Biochemist: The target is the molybdopterin synthase sulfur carrier subunit from unclassified Gammaproteobacteria.

Target sequence: MAVTVKFFANLRESVGISSTTVEYVPDMKIADVWKAAAKGKERPLGMLTAVNMEYAKDDVVIRDNDEVAFFPMVSGG

Starting nanobody, numbered sequentially along the chain: QVKLQESGGGLVQPGGSLRLSCASSVPVFSINIMGWYRQAPGKQRELVAGIFSDGDTRYADSVKGRFTISRDDAKNTVFLQMNSLTTEDTAVYYCNAELLTRDELITYWGQGTQVTVSS

Predicted complex (target, then binder):
């Protein structure tokens, strides 16, 4: 029972990993996935999420074996 | 490869309106995020507006209520409607696309279009 978690762009550096797996639990939310995977790092404001490479909102249903990606919106500079 | 081409910039008086277009070489519904950024002389490029693949939008506080981002999937084009323009809106406006693959976040930029708000 696992969810694959990937971090993209500058999140790789701030979290310190590019990928991990977390235990899947029923009714798991995006906030729970971040908390389990990000090694105690704070969630950036405006962080975006995809599930199975599709943009997702916080209320998305997460299933066993899903792939959850965290990525920033591009900063202007 | 995604190619982006901006158009619609120009000179406009304060209080005027312009509509920018960004044509994409690939279907815009397949791109996770498209957006407009701007860079004024001596400043860093900043987000103006973004539109997500599900139709959600985001705006910088400085443009809320005046600018509207929209998408026309049939034309593979994203638009920025700019109303109530002020001299502070003078900048080069860039179209941007973010595409998420399994392994990378890939970013594409257009070449930019100049918007000048001046009496």
């Amino acid at each position: 029972m696992a969810v694959t978690v990937k971090f993209f762009a500058n999140l790789r550096e701030s979290v310190g990993i590019s990928s991990t797996t977390v235990e899947y639990v029923p009714d798991m939310k995006i906030a729970d996935v971040w908390k389990a995977a990000a090694k105690g790092k704070e969630r950036p404001l405006g962080m975006l999420t995809a599930v199975n490479m599709e943009y997702a909102k916080d209320d998305v249903v997460i299933r066993d074996n899903d792939e959850v990606a965290f990525f920033p919106m591009v900063s202007g500079g | 490869q995604v190619k982006l081409q901006e158009s619609g910039g120009g000179l406009v008086q304060p209080g005027g309106s312009l509509r920018l277009s960004c044509a994409s070489s690939v279907p815009v519904f397949s791109i996770n995020i498209m957006g407009w950024y701007r860079q004024a002389p001596g400043k860093q490029r900043e987000l103006v507006a973004g539109i997500f693949s599900d139709g959600d939008t985001r705006y910088a506080d400085s443009v809320k209520g005046r600018f509207t981002i929209s998408r026309d999937d049939a034309k593979n084009t994203v638009f920025l409607q700019m109303n109530s323009l002020t001299t502070e809106d003078t900048a080069v406006y860039y179209c941007n696309a973010e595409l998420l693959t399994r392994d990378e976040l890939i970013t594409y930029w257009g070449q930019g279009t100049q918007v000048t708000v001046s009496s």

Structural biologist: Every structure and binding effect we discuss is a computational prediction, not a measurement.

Biochemist: Would E98M make the binder better?

Structural biologist: Probably not; it looks worse. The binder's E98, in CDR3, lies against target M73 and V74 and hydrogen-bonds to the V74 backbone. Methionine cannot replace that polar link, which may matter in this starting design. The mutant has no reliable docked position.

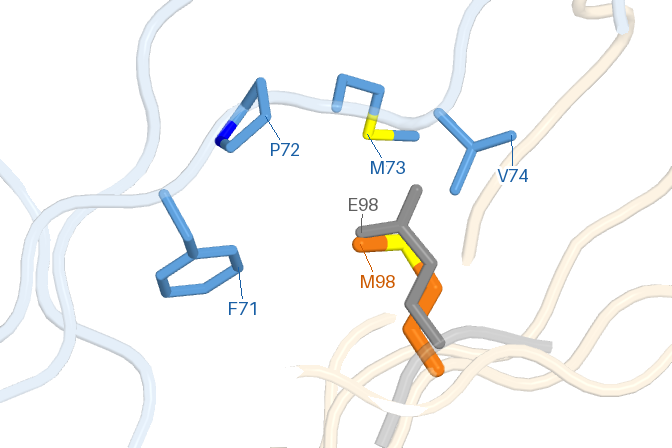
E98M near target F71, P72, M73 and V74, with the old side chain gray, the new one orange and target residues blue. These views use one predicted model apiece and draw its polar contacts as dashes; only those that persist from model to model count as bonds in the text.

Biochemist: What's your best estimate: does L105Y strengthen, weaken or preserve binding?

Structural biologist: Weakens it greatly, by this estimate. L105 in CDR3 nestles against target F8, F71 and P72. With tyrosine, no convincing complex emerges, perhaps because a longer, rigid ring with a hydroxyl fits that nonpolar patch poorly.

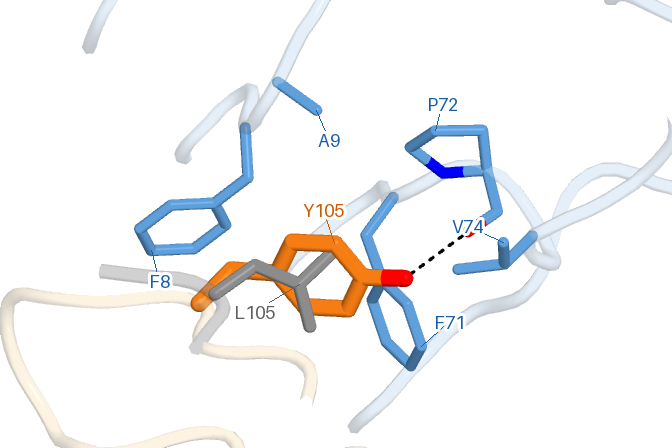
L105Y beside target F8, F71 and P72.

Biochemist: Does E98I improve binding, or is it a liability?

Structural biologist: It's a predicted liability, and the binding mode becomes uncertain. Like methionine, isoleucine gives up glutamate's hydrogen bond to the target's V74 backbone. Hydrophobicity alone apparently doesn't compensate here.

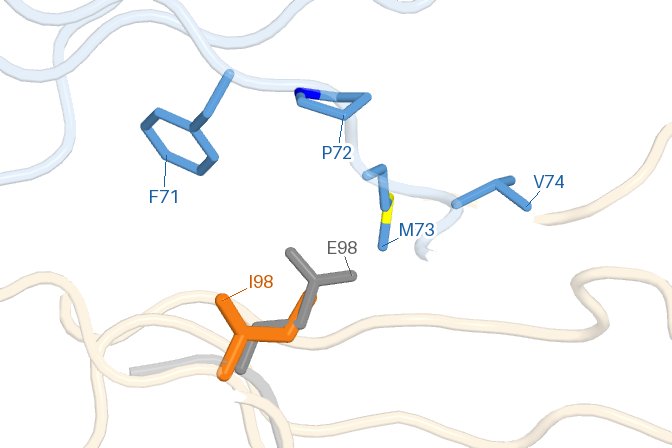
E98I with target M73 and V74.

Biochemist: True or false: relative to the starting design, F52M/T107Y would favor binding.

Structural biologist: True, as predicted, and it becomes the running best. In CDR2, methionine keeps phenylalanine's contacts with target L48 and Y55; in CDR3, tyrosine touches target V74 as threonine did.

The differences lie elsewhere: binder I33 reaches target F71, D54 forms a salt bridge with target K57, and D56 hydrogen-bonds to target Y55, while framework R45 leaves target G76. That suggests a small reseating, but I can't credit either swap separately.

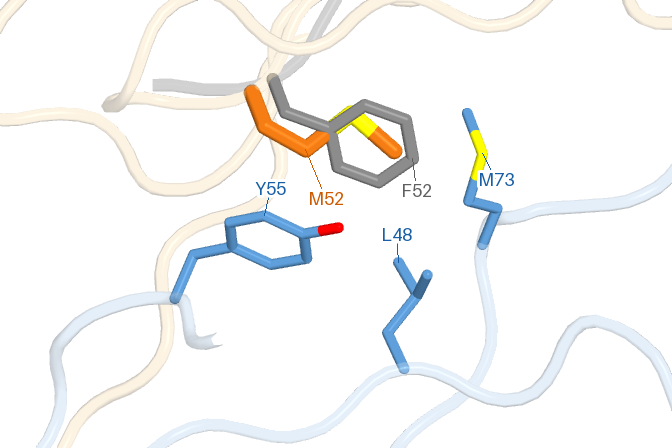
F52M near target L48, Y55 and M73.

Biochemist: Would the binder bind better or worse after D54L?

Structural biologist: Better, by prediction, so the swap carries forward. This CDR2 aspartate touched target Y55 and paired with K57. Leucine sacrifices the salt bridge but covers Y55, A56 and K57, although binder M52 loses target L48. Lysine has a long hydrocarbon stem, and burying that alongside the ring plausibly outweighs an exposed charge pair.

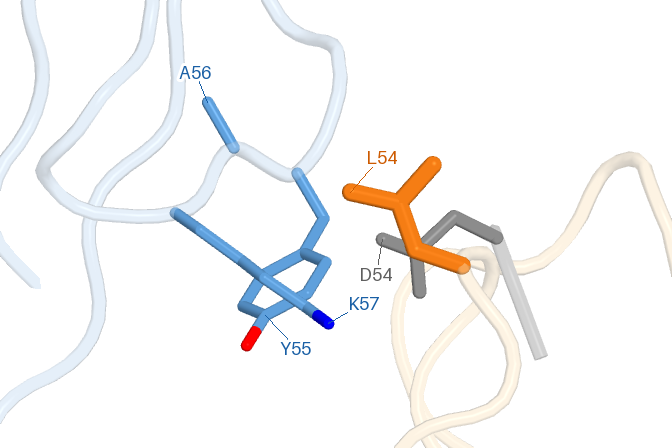
D54L with target Y55, A56 and K57.

Biochemist: Where does Y107V land relative to the running best?

Structural biologist: On par in the predictions, so Y107 stays. Valine also meets target V74, suggesting that the ring is dispensable. Elsewhere, binder E104 gains a salt bridge to target R12, while framework W109 loses V74.

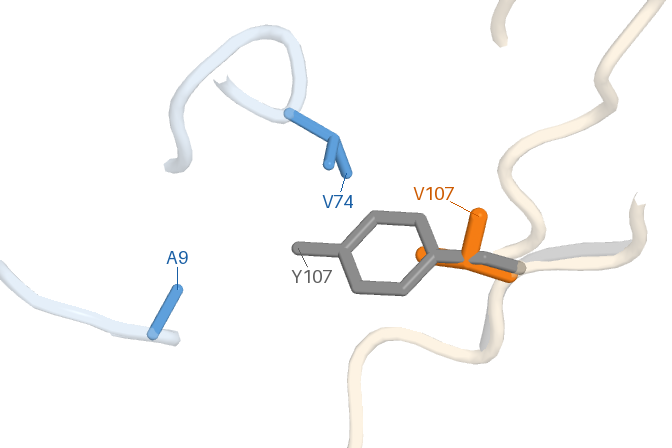
Y107V near target A9 and V74.

Biochemist: Would I106L/Y107F make the binder better?

Structural biologist: Probably not; it looks unchanged, and isn't kept. CDR3 position 106 makes no lasting target contact with either side chain. Phenylalanine at 107 still rests on target V74, so the tyrosine hydroxyl seems to add little.

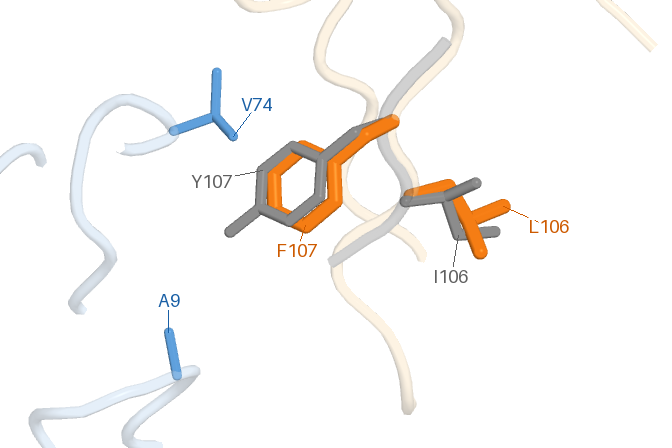
I106L/Y107F near target A9 and V74.

Biochemist: By your best estimate, does I33Y/N96W/R102Y/E104I strengthen, weaken or preserve binding?

Structural biologist: Weakens it sharply, by this estimate, leaving no dependable pose. I33 in CDR1 sat against target L48, F71 and M73. In CDR3, N96 and E104 only grazed target V74 and F8, respectively, but R102 touched target M53, formed a salt bridge with E67 and hydrogen-bonded through its backbone to K6. Crowding from the new rings or loss of that salt bridge could be responsible.

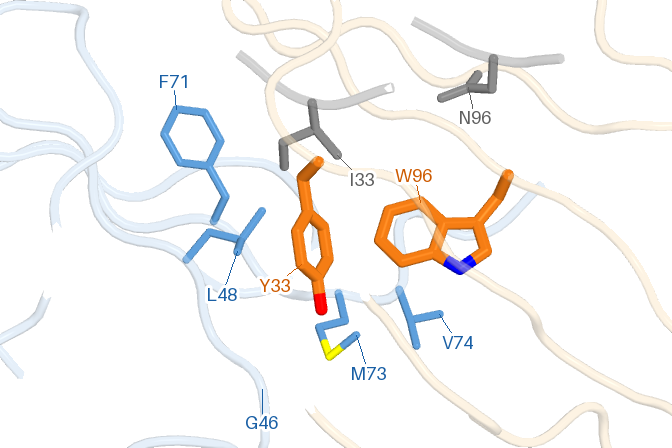
I33Y and N96W near target L48, F71, M73 and V74.

Biochemist: Is L100W an improvement or a liability?

Structural biologist: A serious liability, as modelled. L100 in CDR3 lies on F8 and F71 of the target's sheet, and the tryptophan mutant cannot be placed with confidence. As at 105, I infer that a big ring overfills a space suited to leucine.

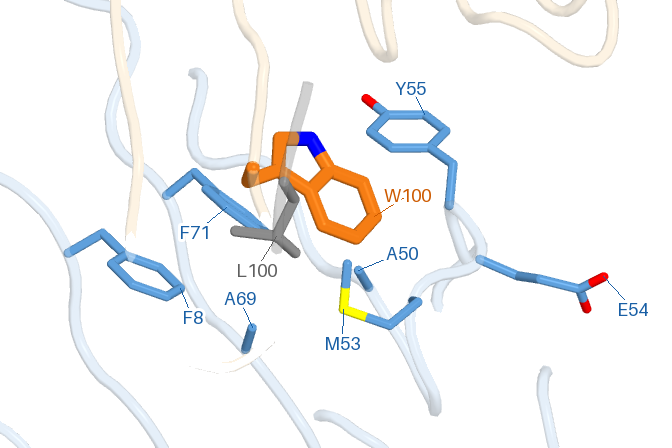
L100W among target F8, M53, Y55 and F71.

Biochemist: True or false: T101V/R102M/D103E/Y107E would favor binding over the running best.

Structural biologist: False; it is expected to disfavor binding strongly, and yields no credible complex. All are CDR3 swaps. T101 only brushed target F8 and M53, but R102M removes the charge that paired with target E67. D103 had a salt bridge to target K6 and a backbone hydrogen bond to R12, which a longer acid might disturb. Y107E puts a charge beside the target's nonpolar V74. Any of these could contribute.

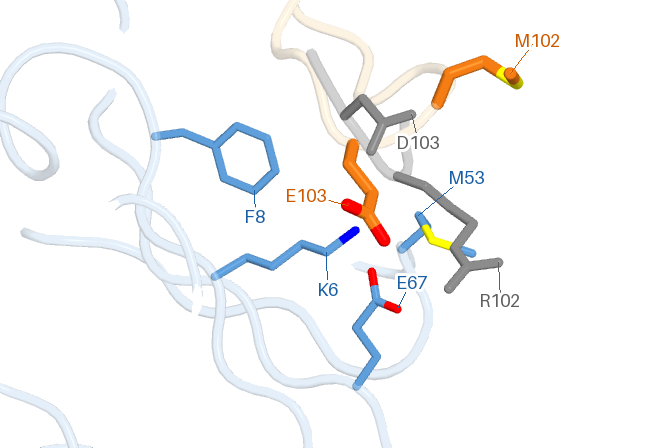
R102M and D103E, overlaid on the earlier design's pose, with target K6, F8, M53 and E67.

Biochemist: Would it bind better or worse after F29S/E98M/I106L/Y107V?

Structural biologist: Better, the predictions say, and this is the new running best. M98 gives up the hydrogen bond to target V74 but packs against F71, M73 and V74, while binder I33 shifts from target F71 to Y55. V107 keeps its V74 contact. Neither CDR1 position 29 nor position 106 steadily touches the target, before or after.

E98M alone looked worse in the starting design, so its effect seems to depend on the surrounding sequence. The new packing is a plausible explanation, but no single swap can claim the gain.

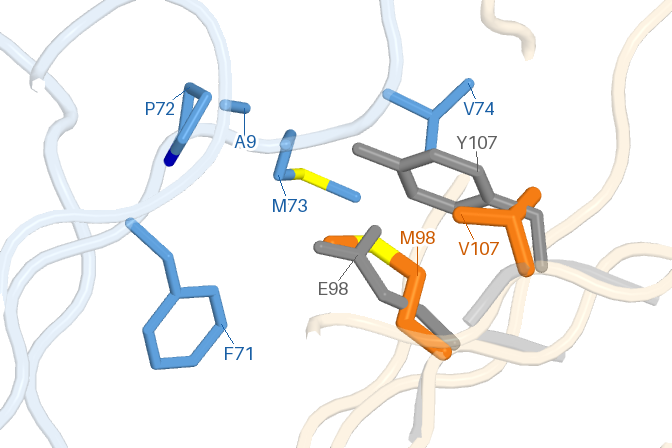
E98M and Y107V near target F71, M73 and V74.

Biochemist: Where does D56T/M98L/R102K/L105T land against the running best?

Structural biologist: Far below it by prediction, with no settled pose. D56 in CDR2 hydrogen-bonded to target Y55 and lay against Y55 and K57. Leucine at 98 may not span target F71, M73 and V74 as methionine does. Lysine at 102 keeps the charge but has less reach toward target E67, and threonine at 105 offers F8 and F71 less nonpolar surface. Their effects can't be separated.

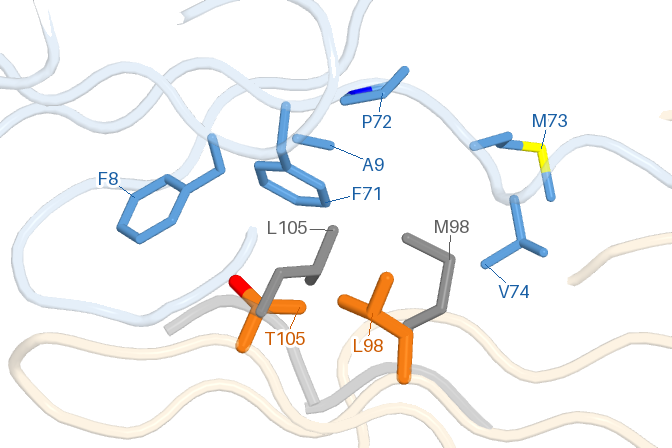
L105T and M98L, overlaid on the earlier design's pose, with target F8, F71, M73 and V74.

Biochemist: Would V28I/L99K make the binder better?

Structural biologist: Probably not; it looks about the same, so the running best stands. Neither position 28 in CDR1 nor 99 in CDR3 engages the target steadily in either design, which may explain why even a new charge is tolerated. Binder L54 loses its contact with target A56, at no evident cost.

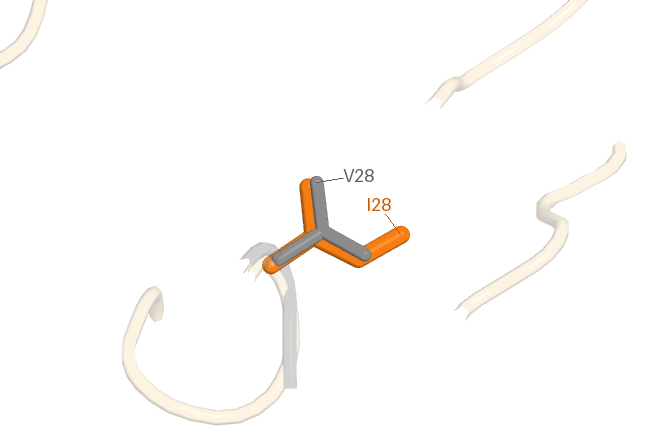
V28I, with no target residue close enough to draw.

Biochemist: What's your estimate for R58P/R102P/E104K/L105E: stronger, weaker or preserved binding?

Structural biologist: Much weaker, by this estimate, and the docking is unreliable. R58 in CDR2 rested on target G46 and hydrogen-bonded to its backbone. Prolines remove both that arginine and the one paired with target E67, and may distort the loops. E104K reverses a charge at the interface's edge, while L105E brings an acid to target F8 and F71. Each is a plausible cost.

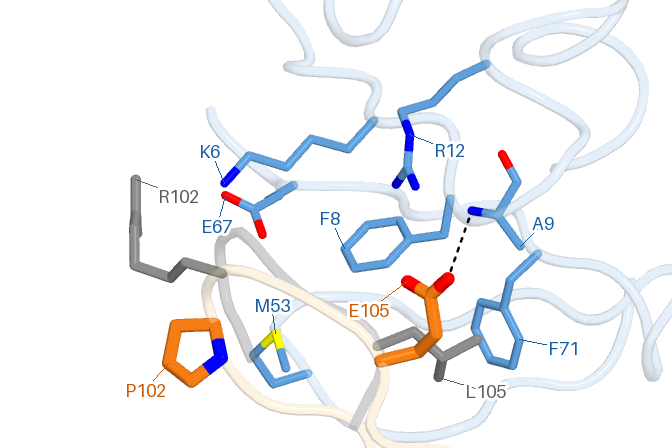
L105E and R102P near target K6, F8, E67 and F71.

Biochemist: Does G50Y/R58K improve binding, or is it a liability?

Structural biologist: It's a large predicted liability. In CDR2, G50 scarcely reached target M73, and tyrosine now presses against it, but K58 loses arginine's hold on target G46. Binder L54 loses target A56 and K57, I33 moves from target Y55 back to F71, and D56 gains a salt bridge to K57. The ring may push CDR2 out of place, or the arginine may be needed; either way, added contacts needn't mean a better design.

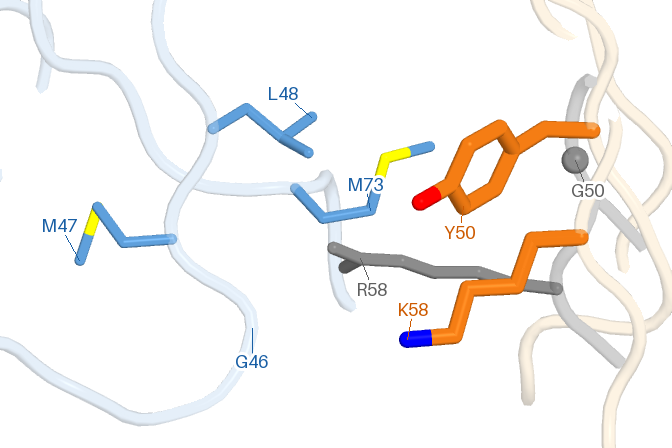
R58K and G50Y near target G46, L48 and M73.

Biochemist: True or false: L54R/D56W would favor binding relative to the running best.

Structural biologist: False; it should disfavor binding heavily, and no trustworthy pose remains. Both binder residues lay against target Y55 and K57. Arginine brings a like charge toward that lysine, while tryptophan replaces the acid that hydrogen-bonded to Y55. Repulsion and crowding are reasonable suspects.

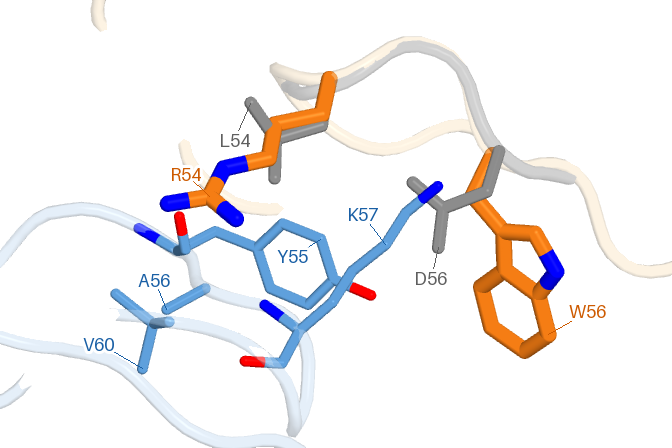
D56W and L54R, overlaid on the earlier design's pose, with target Y55, A56 and K57.

Biochemist: Would it bind better or worse after L54I/L100Y?

Structural biologist: Much worse, apparently, with no well-defined complex predicted. Isoleucine branches closer to the backbone than leucine, and might cover target Y55, A56 and K57 differently. Tyrosine puts another large ring against target F8 and F71. That echoes L100W, so I suspect position 100, though this pair can't establish it.

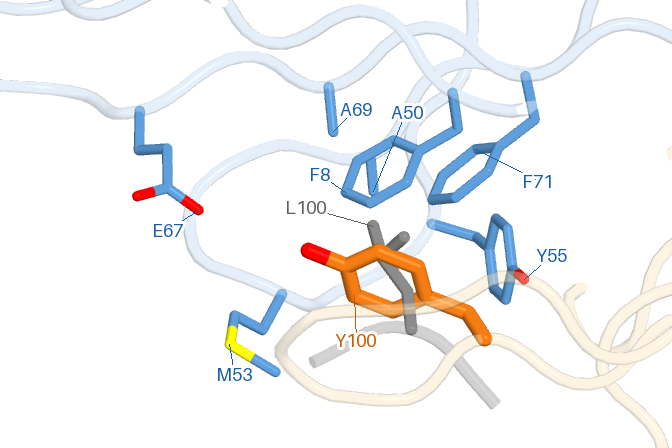
L100Y among target F8, M53, Y55 and F71.

Biochemist: Where does R58L/N96M/M98V/E104M land relative to the running best?

Structural biologist: Far below it in the predictions, and its placement is uncertain. Leucine cannot make arginine's hydrogen bond to target G46, and valine probably lacks methionine's reach across target F71, M73 and V74. N96 and E104 had only glancing contacts. The first two swaps look likelier causes, but neither is isolated.

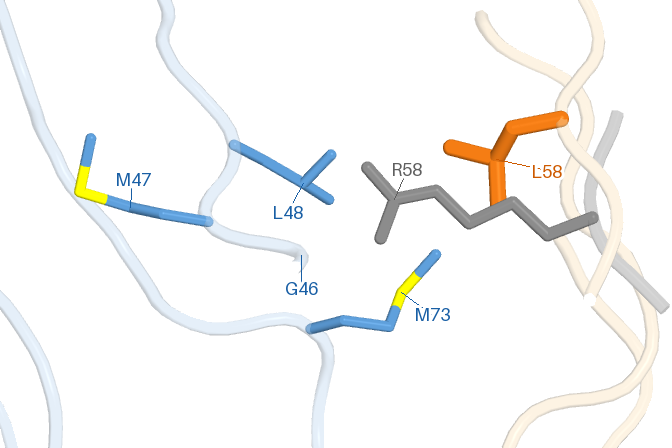
R58L near target G46, M47 and L48.

Biochemist: Which design comes out best overall?

Structural biologist: The one carrying F29S/F52M/D54L/E98M/I106L/T107V relative to the start. It is predicted to bind far better than the starting design, with a confidently modelled interface.

Its sequence is: QVKLQESGGGLVQPGGSLRLSCASSVPVSSINIMGWYRQAPGKQRELVAGIMSLGDTRYADSVKGRFTISRDDAKNTVFLQMNSLTTEDTAVYYCNAMLLTRDELLVYWGQGTQVTVSS

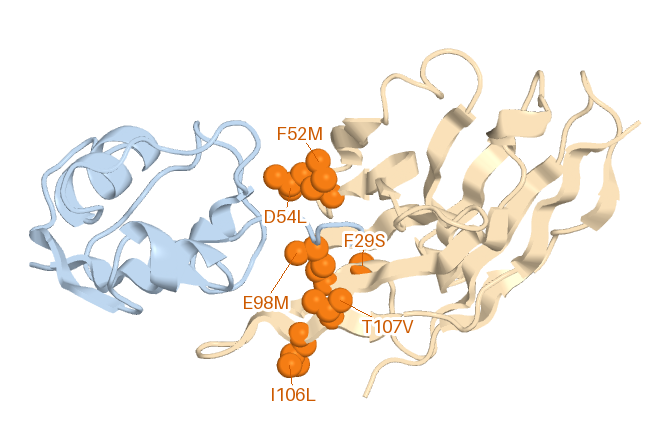
The final complex, with the target pale blue, the binder pale orange and side chains that differ from the start as orange spheres.

Biochemist: So what does this target want from a binder?

Structural biologist: The predictions favor moderately sized nonpolar side chains at the center: leucines at binder positions 100 and 105 against target F8 and F71. Methionine at 98 covers F71, M73 and V74, though it looks favorable only alongside other swaps. Position 107 accepts valine or an aromatic against V74, and framework Y37, L47 and W109 support the target's tail.

Around target Y55 through K57, they favor leucine over aspartate at 54, with binder I33 and M52 also against Y55. The best design keeps polar anchors at the rim: binder D56 to target Y55, R58 to the G46 backbone, R102 to E67 and D103 to K6. Those were only changed in combinations, so their individual importance is less certain.

The clearest thing to avoid is a large ring in place of L100 or L105. More tentatively, the predictions disfavor bulk at 33 or 50, charges against the nonpolar center, a positive charge facing target K57, and replacing the rim's anchors.